# Mutating a nanobody against the ferric uptake regulation protein

The target is the ferric uptake regulation protein from Gammaproteobacteria.

Target sequence: MDAKLSFRQQVIDKLTDHNITATKQRVEIGLCLFDCDQHVTADQLQERVNKSGGEASKATIYNTLGLFAKKGLLREVVIDPTKLVYDTNTSTHHHIYNLDSGELQDITAGEVGLNKLPELGENLEVEDVDIIIRVRNKD

Starting nanobody (VHH), numbered sequentially along the chain: QVQLQESGGGLVQAGGSLRLSCAASGSDSGIKAAGWYRQAPGKQRELVAVIIPRSTIYADSVKGRFTISRDNAKNTVYLQMDSLRPEDTAVYYCNAAFNLISDEDYWGQGTQVTVSS

Backbone model:
């Protein structure tokens, strides 16, 4: 079994372990997502898939990313109402966003935290907490 | 045009070491997946070691003795072979892919490794 087939099978297994049917397009998208830890927008991912010889419409990319996030393969990071980034690291963690470069980077575990949460109603429980530290380059 | 150039083979005494190199040229992108395979006379080509995103895979016969690695800056894949045995004698082939989606992969010409007793 050659090296490329081994990674393809790992992606197929990852999809099926999360109850996702491993269609050809979903596998091709997964090959571009799960080769490294990364933060991607739908547009960036579409470009990577299409440059690699796949063919995926914007709609296919968007729907697949949403499905992967819903099934726990990706974490959605909302930088603002108009920008959604998908993070292949699904552990709970926080980010630094550089307003000048547009880059998003993970914060090392334990470097940031909240010392308080507001009181929540009796029928509410915390699902997630996202801290985004927005920075600019000096000068 | 993509080419893979293998080097580092030769004759070595049992218990010795060799390092194989597979240098890639002619690709716009770096190696995404690669492997070393070997073929002894009268036998089928068999997997030795594979390096893919985030993991490595080894044949049972070489685990603990061989190490696959890569240098992305040099676009080169290595196979460090330690504690060599006569049964490791074979032609060793490099295989590499520069794209994980397409069916294209490339093979080197092979390098002979001969382990004497």

Every structure and outcome here is a computational prediction, and none has been measured.

## CDR2 and the base of CDR3

The first mutant combines I to L at position 52 and R to K at position 54, both in CDR2, with N to H at position 95 in CDR3. It ranks about level with the starting design, which remains the running best.

Binder I52 lies against target A3, S6, F7 and Q10, and leucine keeps all but Q10. K54 preserves the salt bridge that arginine makes with target D37 and also touches target C36. H95 sits closer to target D2 than asparagine does, while binder Y37 loses its packing there. The CDR2 mutations conserve hydrophobicity and charge, which may be why so little changes.

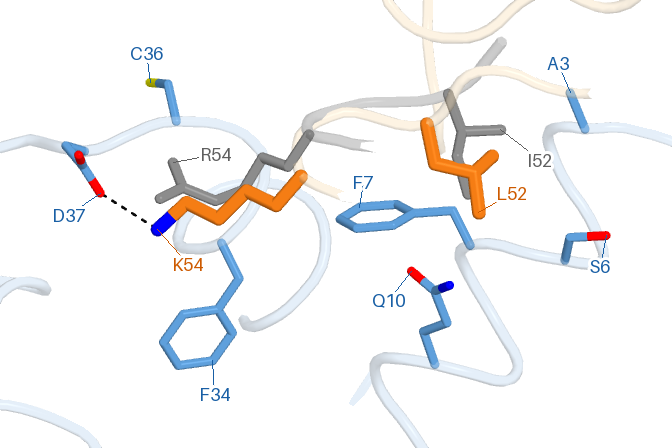
I to L at position 52 and R to K at position 54 near target F7, Q10 and D37, with old side chains gray, new ones orange and target residues blue. Only one of the repeated predictions is pictured each time, with dashes for its possible hydrogen bonds; the text goes by what most predictions agree on, which may be fewer bonds.

Next comes A to V at position 96 in CDR3, which leaves the ranking essentially unchanged. Neither side chain has a steady contact with the target. Elsewhere, binder R54 gains hydrogen bonds to the backbone of target F34 and C36, but these bring no evident advantage, and the mutation is not kept.

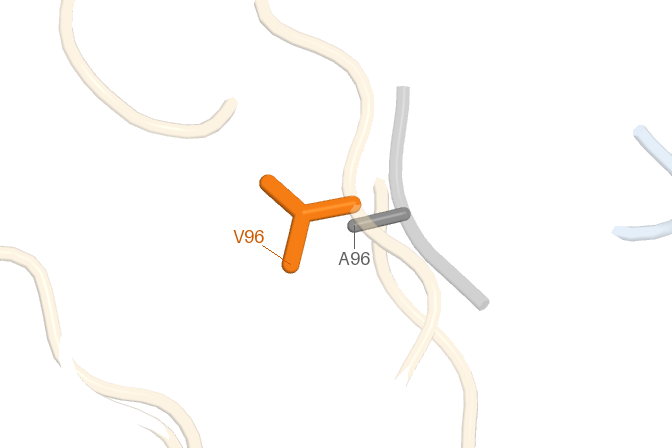
A to V at position 96, with no target residue close enough to draw.

With Y to D at position 58 in CDR2, the nanobody is predicted to bind better, and this mutant becomes the running best. Neither tyrosine nor aspartate touches the target consistently, so direct contacts do not explain the gain. Binder L47 and V50 now pack against target D2, which suggests a small shift in how the nanobody sits on the target's N-terminal helix.

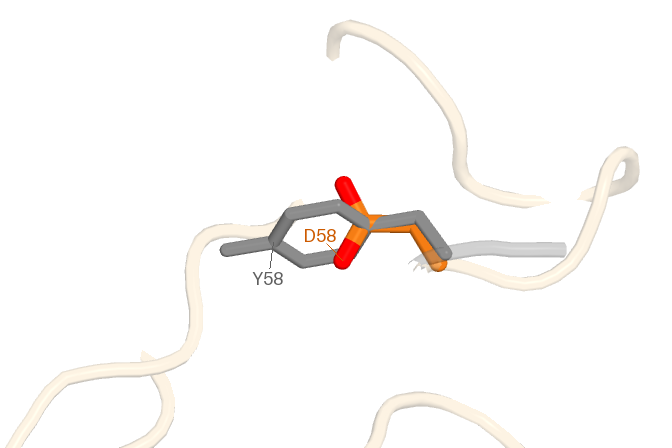
Y to D at position 58, with no target residue within drawing range.

## The middle of CDR3

On the design carrying D58, I to F at position 101 ranks far worse. Isoleucine nestles among target E28, L31, C32, V49, S52 and G54, in a patch formed largely by two helices. With phenylalanine, the nanobody cannot be placed reliably on the target. The rigid aromatic ring is plausibly too bulky for a site that accommodates a branched aliphatic chain. Isoleucine stays.

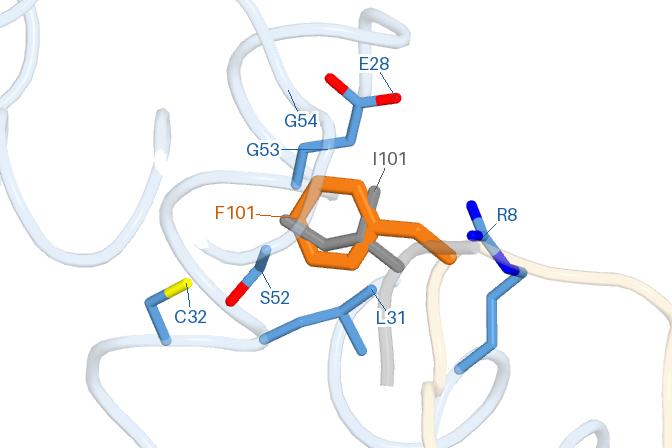
I to F at position 101 among target E28, L31, C32 and S52.

The mutation L to E at position 100 is computed to be strongly unfavorable and is dropped. Leucine rests against target F7, whereas the glutamate mutant yields no trustworthy binding arrangement. A likely reason is that a carboxylate is costly to take out of water and replaces that hydrophobic contact poorly. Repulsion from nearby target D35 may add to the cost.

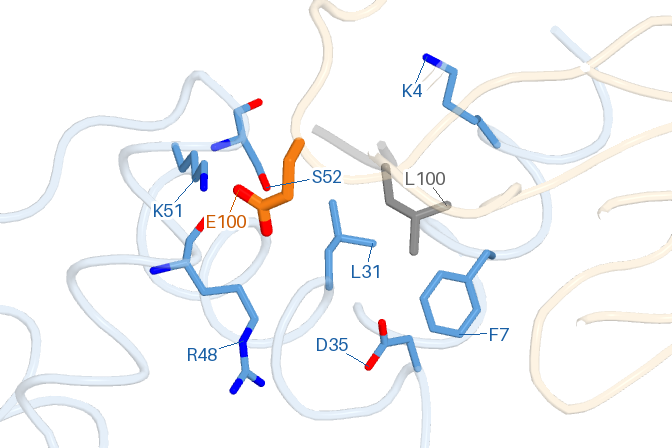
L to E at position 100, laid onto the earlier design's pose near target F7, L31 and D35.

For N to D at position 99, the ranking is about the same as for the running best. Asparagine packs against target S52. Aspartate instead engages target K4 with a salt bridge and a backbone hydrogen bond, while binder Y37 loses its packing on target D2. The gains and losses may cancel, so an attractive new charge pair need not improve a design. N99 is retained.

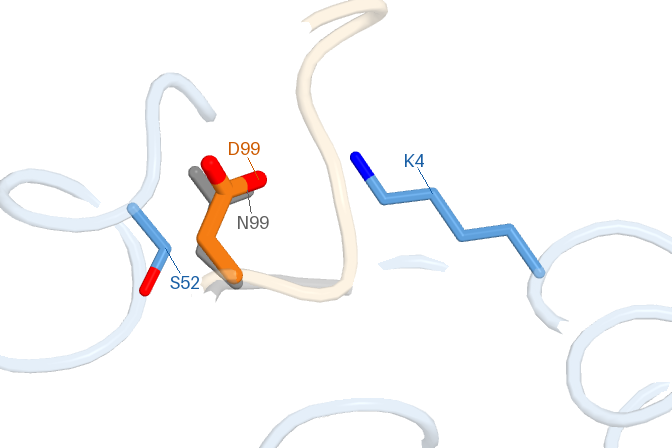
N to D at position 99 beside target K4 and S52.

## CDR1 and its neighboring loops

The next mutant carries A to F at position 33 in CDR1, I to L at position 51 in CDR2 and I to L at position 101 in CDR3. It ranks higher, and all three mutations join D58 in the running best.

Binder A33 reaches only target A3, while phenylalanine spreads across target M1, A3, K4 and F7. Position 51 only grazes target A3 with either side chain. L101 holds much the same patch as isoleucine, giving up target V49 but adding target G53 and a backbone-to-backbone hydrogen bond with target S52.

The surroundings adjust too. Binder L100 gains packing on target C32 and D35, and binder R54 on target D35. Binder I52 loses contact with target S6, binder A97 leaves target K4, and binder S55 loses its hydrogen bond to target Q10. Broader nonpolar coverage by F33 and a better seat for L101 are both plausible causes, but this mutant cannot separate them.

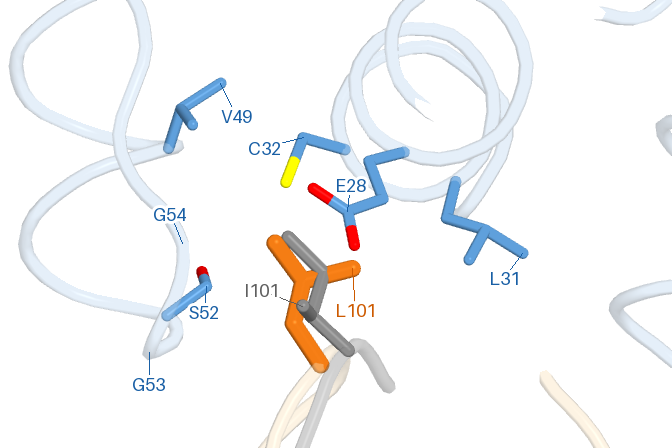
I to L at position 101 near target E28, L31, C32, V49, S52 and G53.

Combining A to Y at position 34, P to G at position 53 and N to P at position 95 gives a mutant that is far inferior by the score. In the running best, A34 only brushes target M1 and A3, P53 lies against target F7 and D35, and N95 touches target M1. The mutant has no dependable placement and is set aside. Glycine could loosen CDR2 and remove its packing, tyrosine could crowd the fold, and proline could distort the strand leading into CDR3. Any of these might be responsible.

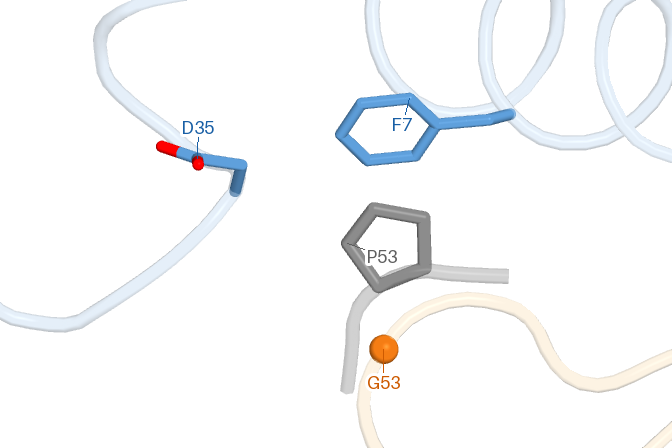
P to G at position 53, laid onto the earlier design's pose beside target F7 and D35.

A single mutation in CDR3, E to Q at position 104, is computed to be neutral. Both residues hydrogen-bond to target K4 through their backbone, which probably explains why removing the side chain's charge matters little. The running best keeps E104.

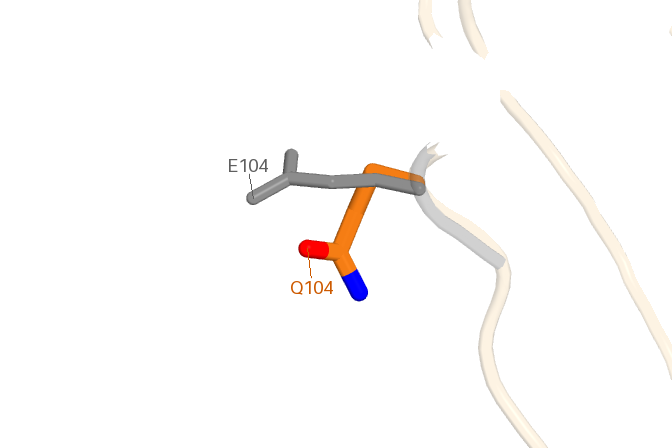
E to Q at position 104, with no target residue near enough to be shown.

## CDR2 beside the target's N-terminal helix

The mutant with I to N at position 52 ranks better and becomes the running best. Isoleucine at this stage packs against target A3 and F7. Asparagine keeps the F7 contact and hydrogen-bonds to target S6 and Q10, and binder S55 recovers its own hydrogen bond to Q10.

Because this mutation is made alone, the gain can be assigned to it. An amide can both donate and accept hydrogen bonds, so it appears to suit the polar side chains on this face of the helix. Neither isoleucine nor the leucine tried earlier offers that chemistry.

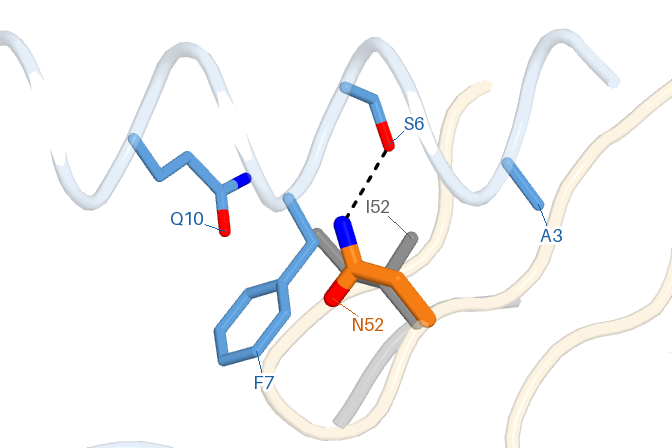
I to N at position 52 next to target A3, S6, F7 and Q10.

Changing I to K at position 57 makes no appreciable difference to the ranking. Isoleucine has only a glancing contact with target S6, and lysine finds no steady partner. The position seems too peripheral for the added charge to matter, and I57 stays.

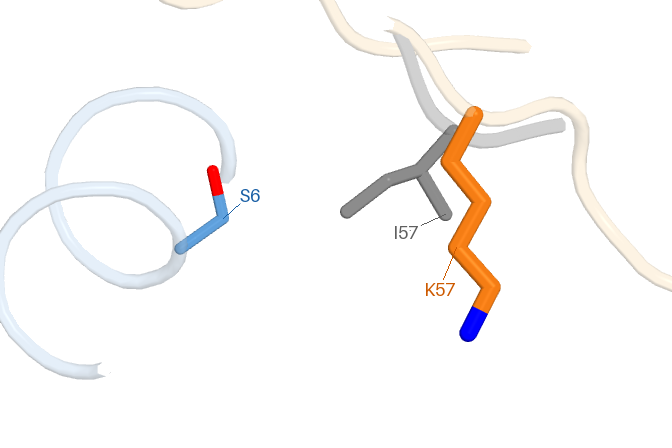
I to K at position 57 near target S6.

## Position 33 and the surrounding loops

Together, F to L at position 33, A to V at position 34 and L to N at position 101 rank far lower than the running best, and none is kept. Before the mutations, F33 covers target M1, A3, K4 and F7, A34 hardly meets the target, and L101 sits among target E28, L31, C32, S52 and G53. Afterward, no convincing complex is predicted. Less packing surface at position 33 and a polar amide beside target L31 and C32 could weaken both patches at once, although V34 may also contribute.

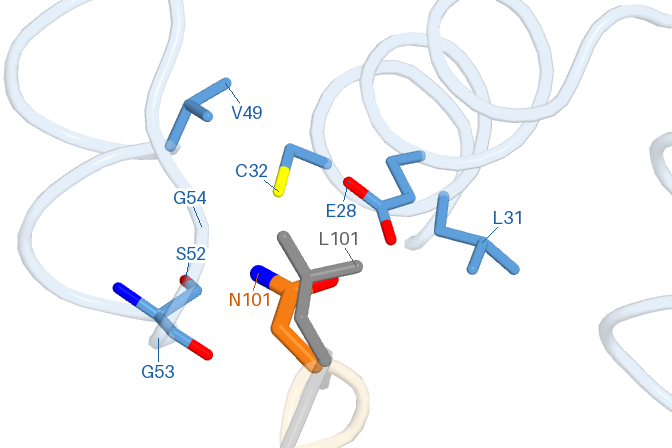
L to N at position 101, laid onto the earlier design's pose among target E28, L31, C32 and S52.

Another mutant has F to P at position 33, I to F at position 57 and D to T at position 103. It is predicted to bind far worse and is discarded. Its position on the target is too uncertain for new contacts to be read. Binder I57 and D103 only skim target S6 and K4, respectively, so suspicion falls on position 33, where proline removes the ring and constrains the backbone. That remains an inference, since all three change together.

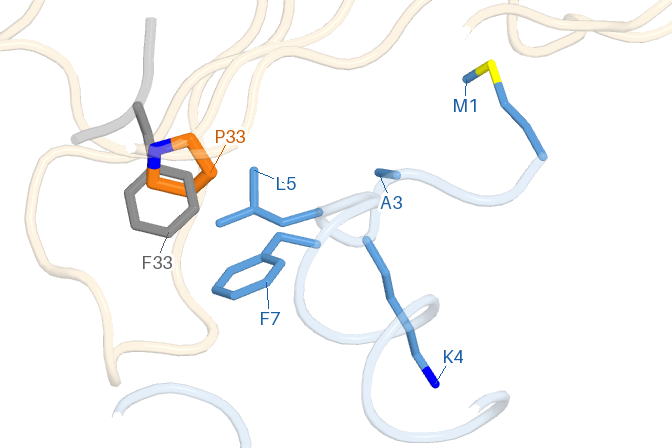
F to P at position 33 beside target M1, A3, K4 and F7.

The combination of F to Y at position 33, A to V at position 34 and D to K at position 105 is computed to be highly unfavorable, and the running best stands. No reliable docking emerges. Tyrosine keeps the ring that lies over target M1, A3, K4 and F7, but its hydroxyl may lack room or a partner. Binder A34 and D105 make only marginal contacts near target M1, yet extra bulk or a reversed charge could still matter. Every mutant that enlarges position 34 ranks far lower, though always with other mutations present.

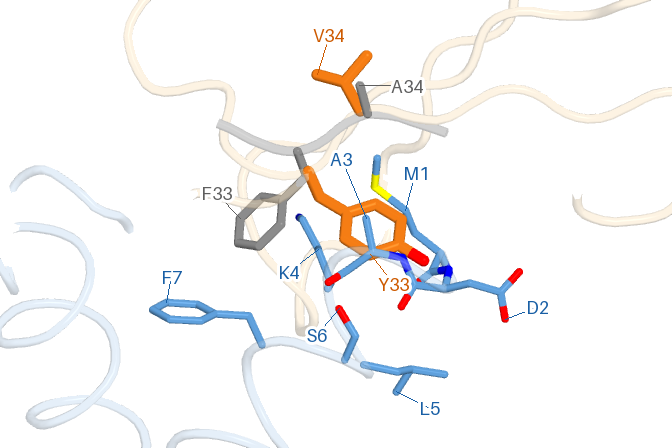
F to Y at position 33 and A to V at position 34, laid onto the earlier design's pose along target M1 to F7.

With F to A at position 33, N to I at position 52 and N to S at position 99, the design ranks far worse and is not carried forward. A33 touches only target A3, and I52 packs against target A3 and F7 without the hydrogen bonds to target S6 and Q10. S99 bonds to the backbone of target S52, which asparagine only grazes.

Binder L100 shifts from target C32 and D35 back to target F7, binder R54 leaves F7, and binder A97 regains target K4. The two reversions probably undo much of the earlier progress, although the effect of serine is not isolated.

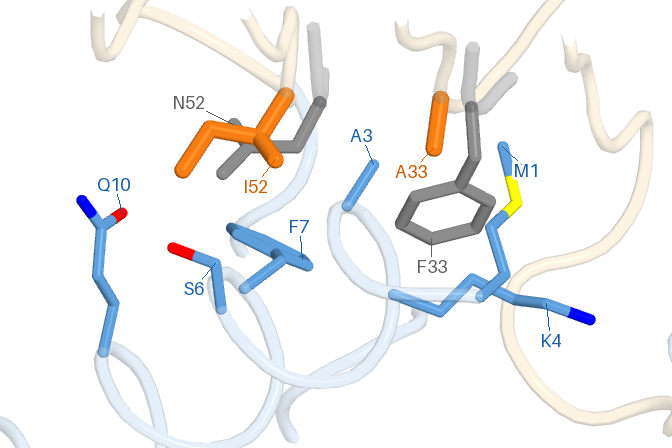
N to I at position 52 and F to A at position 33 near target M1, A3, K4, S6, F7 and Q10.

## The whole interface

The best design overall carries A to F at position 33, I to L at position 51, I to N at position 52, Y to D at position 58 and I to L at position 101. It ranks far better than the starting nanobody, and its interface is predicted with confidence.

Final sequence: QVQLQESGGGLVQAGGSLRLSCAASGSDSGIKFAGWYRQAPGKQRELVAVLNPRSTIDADSVKGRFTISRDNAKNTVYLQMDSLRPEDTAVYYCNAAFNLLSDEDYWGQGTQVTVSS

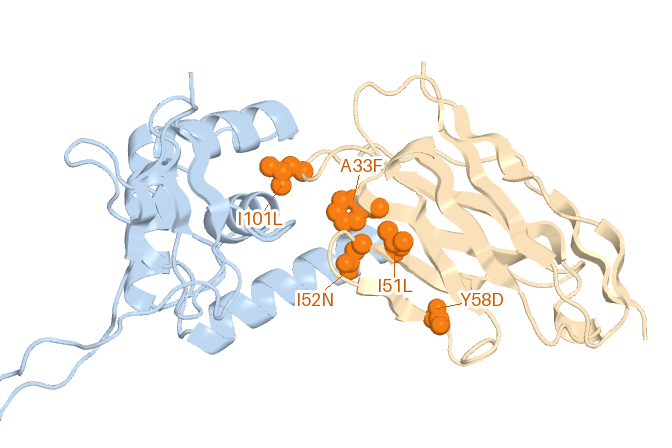
The whole final complex, with the target pale blue, the binder pale orange and side chains that differ from the start as orange spheres.

The predictions favor a binder that covers both the target's N-terminal helix and the patch around target L31, C32 and S52. On the helix, the favored design places phenylalanine at binder position 33, over target M1, A3, K4 and F7, though its benefit is never tested alone. Position 52 does best with asparagine, which bonds to target S6 and Q10, while binder S55 also bonds to Q10. Binder Y37, L47 and V50 gather around target D2, and aspartate at position 58 seems to help indirectly.

At the other patch, the predictions favor aliphatic side chains: leucine at binder position 100, and leucine or isoleucine at 101. The favored design also keeps P53 against target F7 and D35, a positive residue at position 54 for target D37, and backbone hydrogen bonds from S102 and E104 to target K4.

The clearest things to avoid are glutamate at binder position 100 and phenylalanine at 101, each strongly disfavored alone. Replacing F33, enlarging A34, or introducing G53, P95 or N101 also looks risky, on the weaker evidence of combined mutations. Charge changes at positions 57, 99 and 104 bring no predicted gain.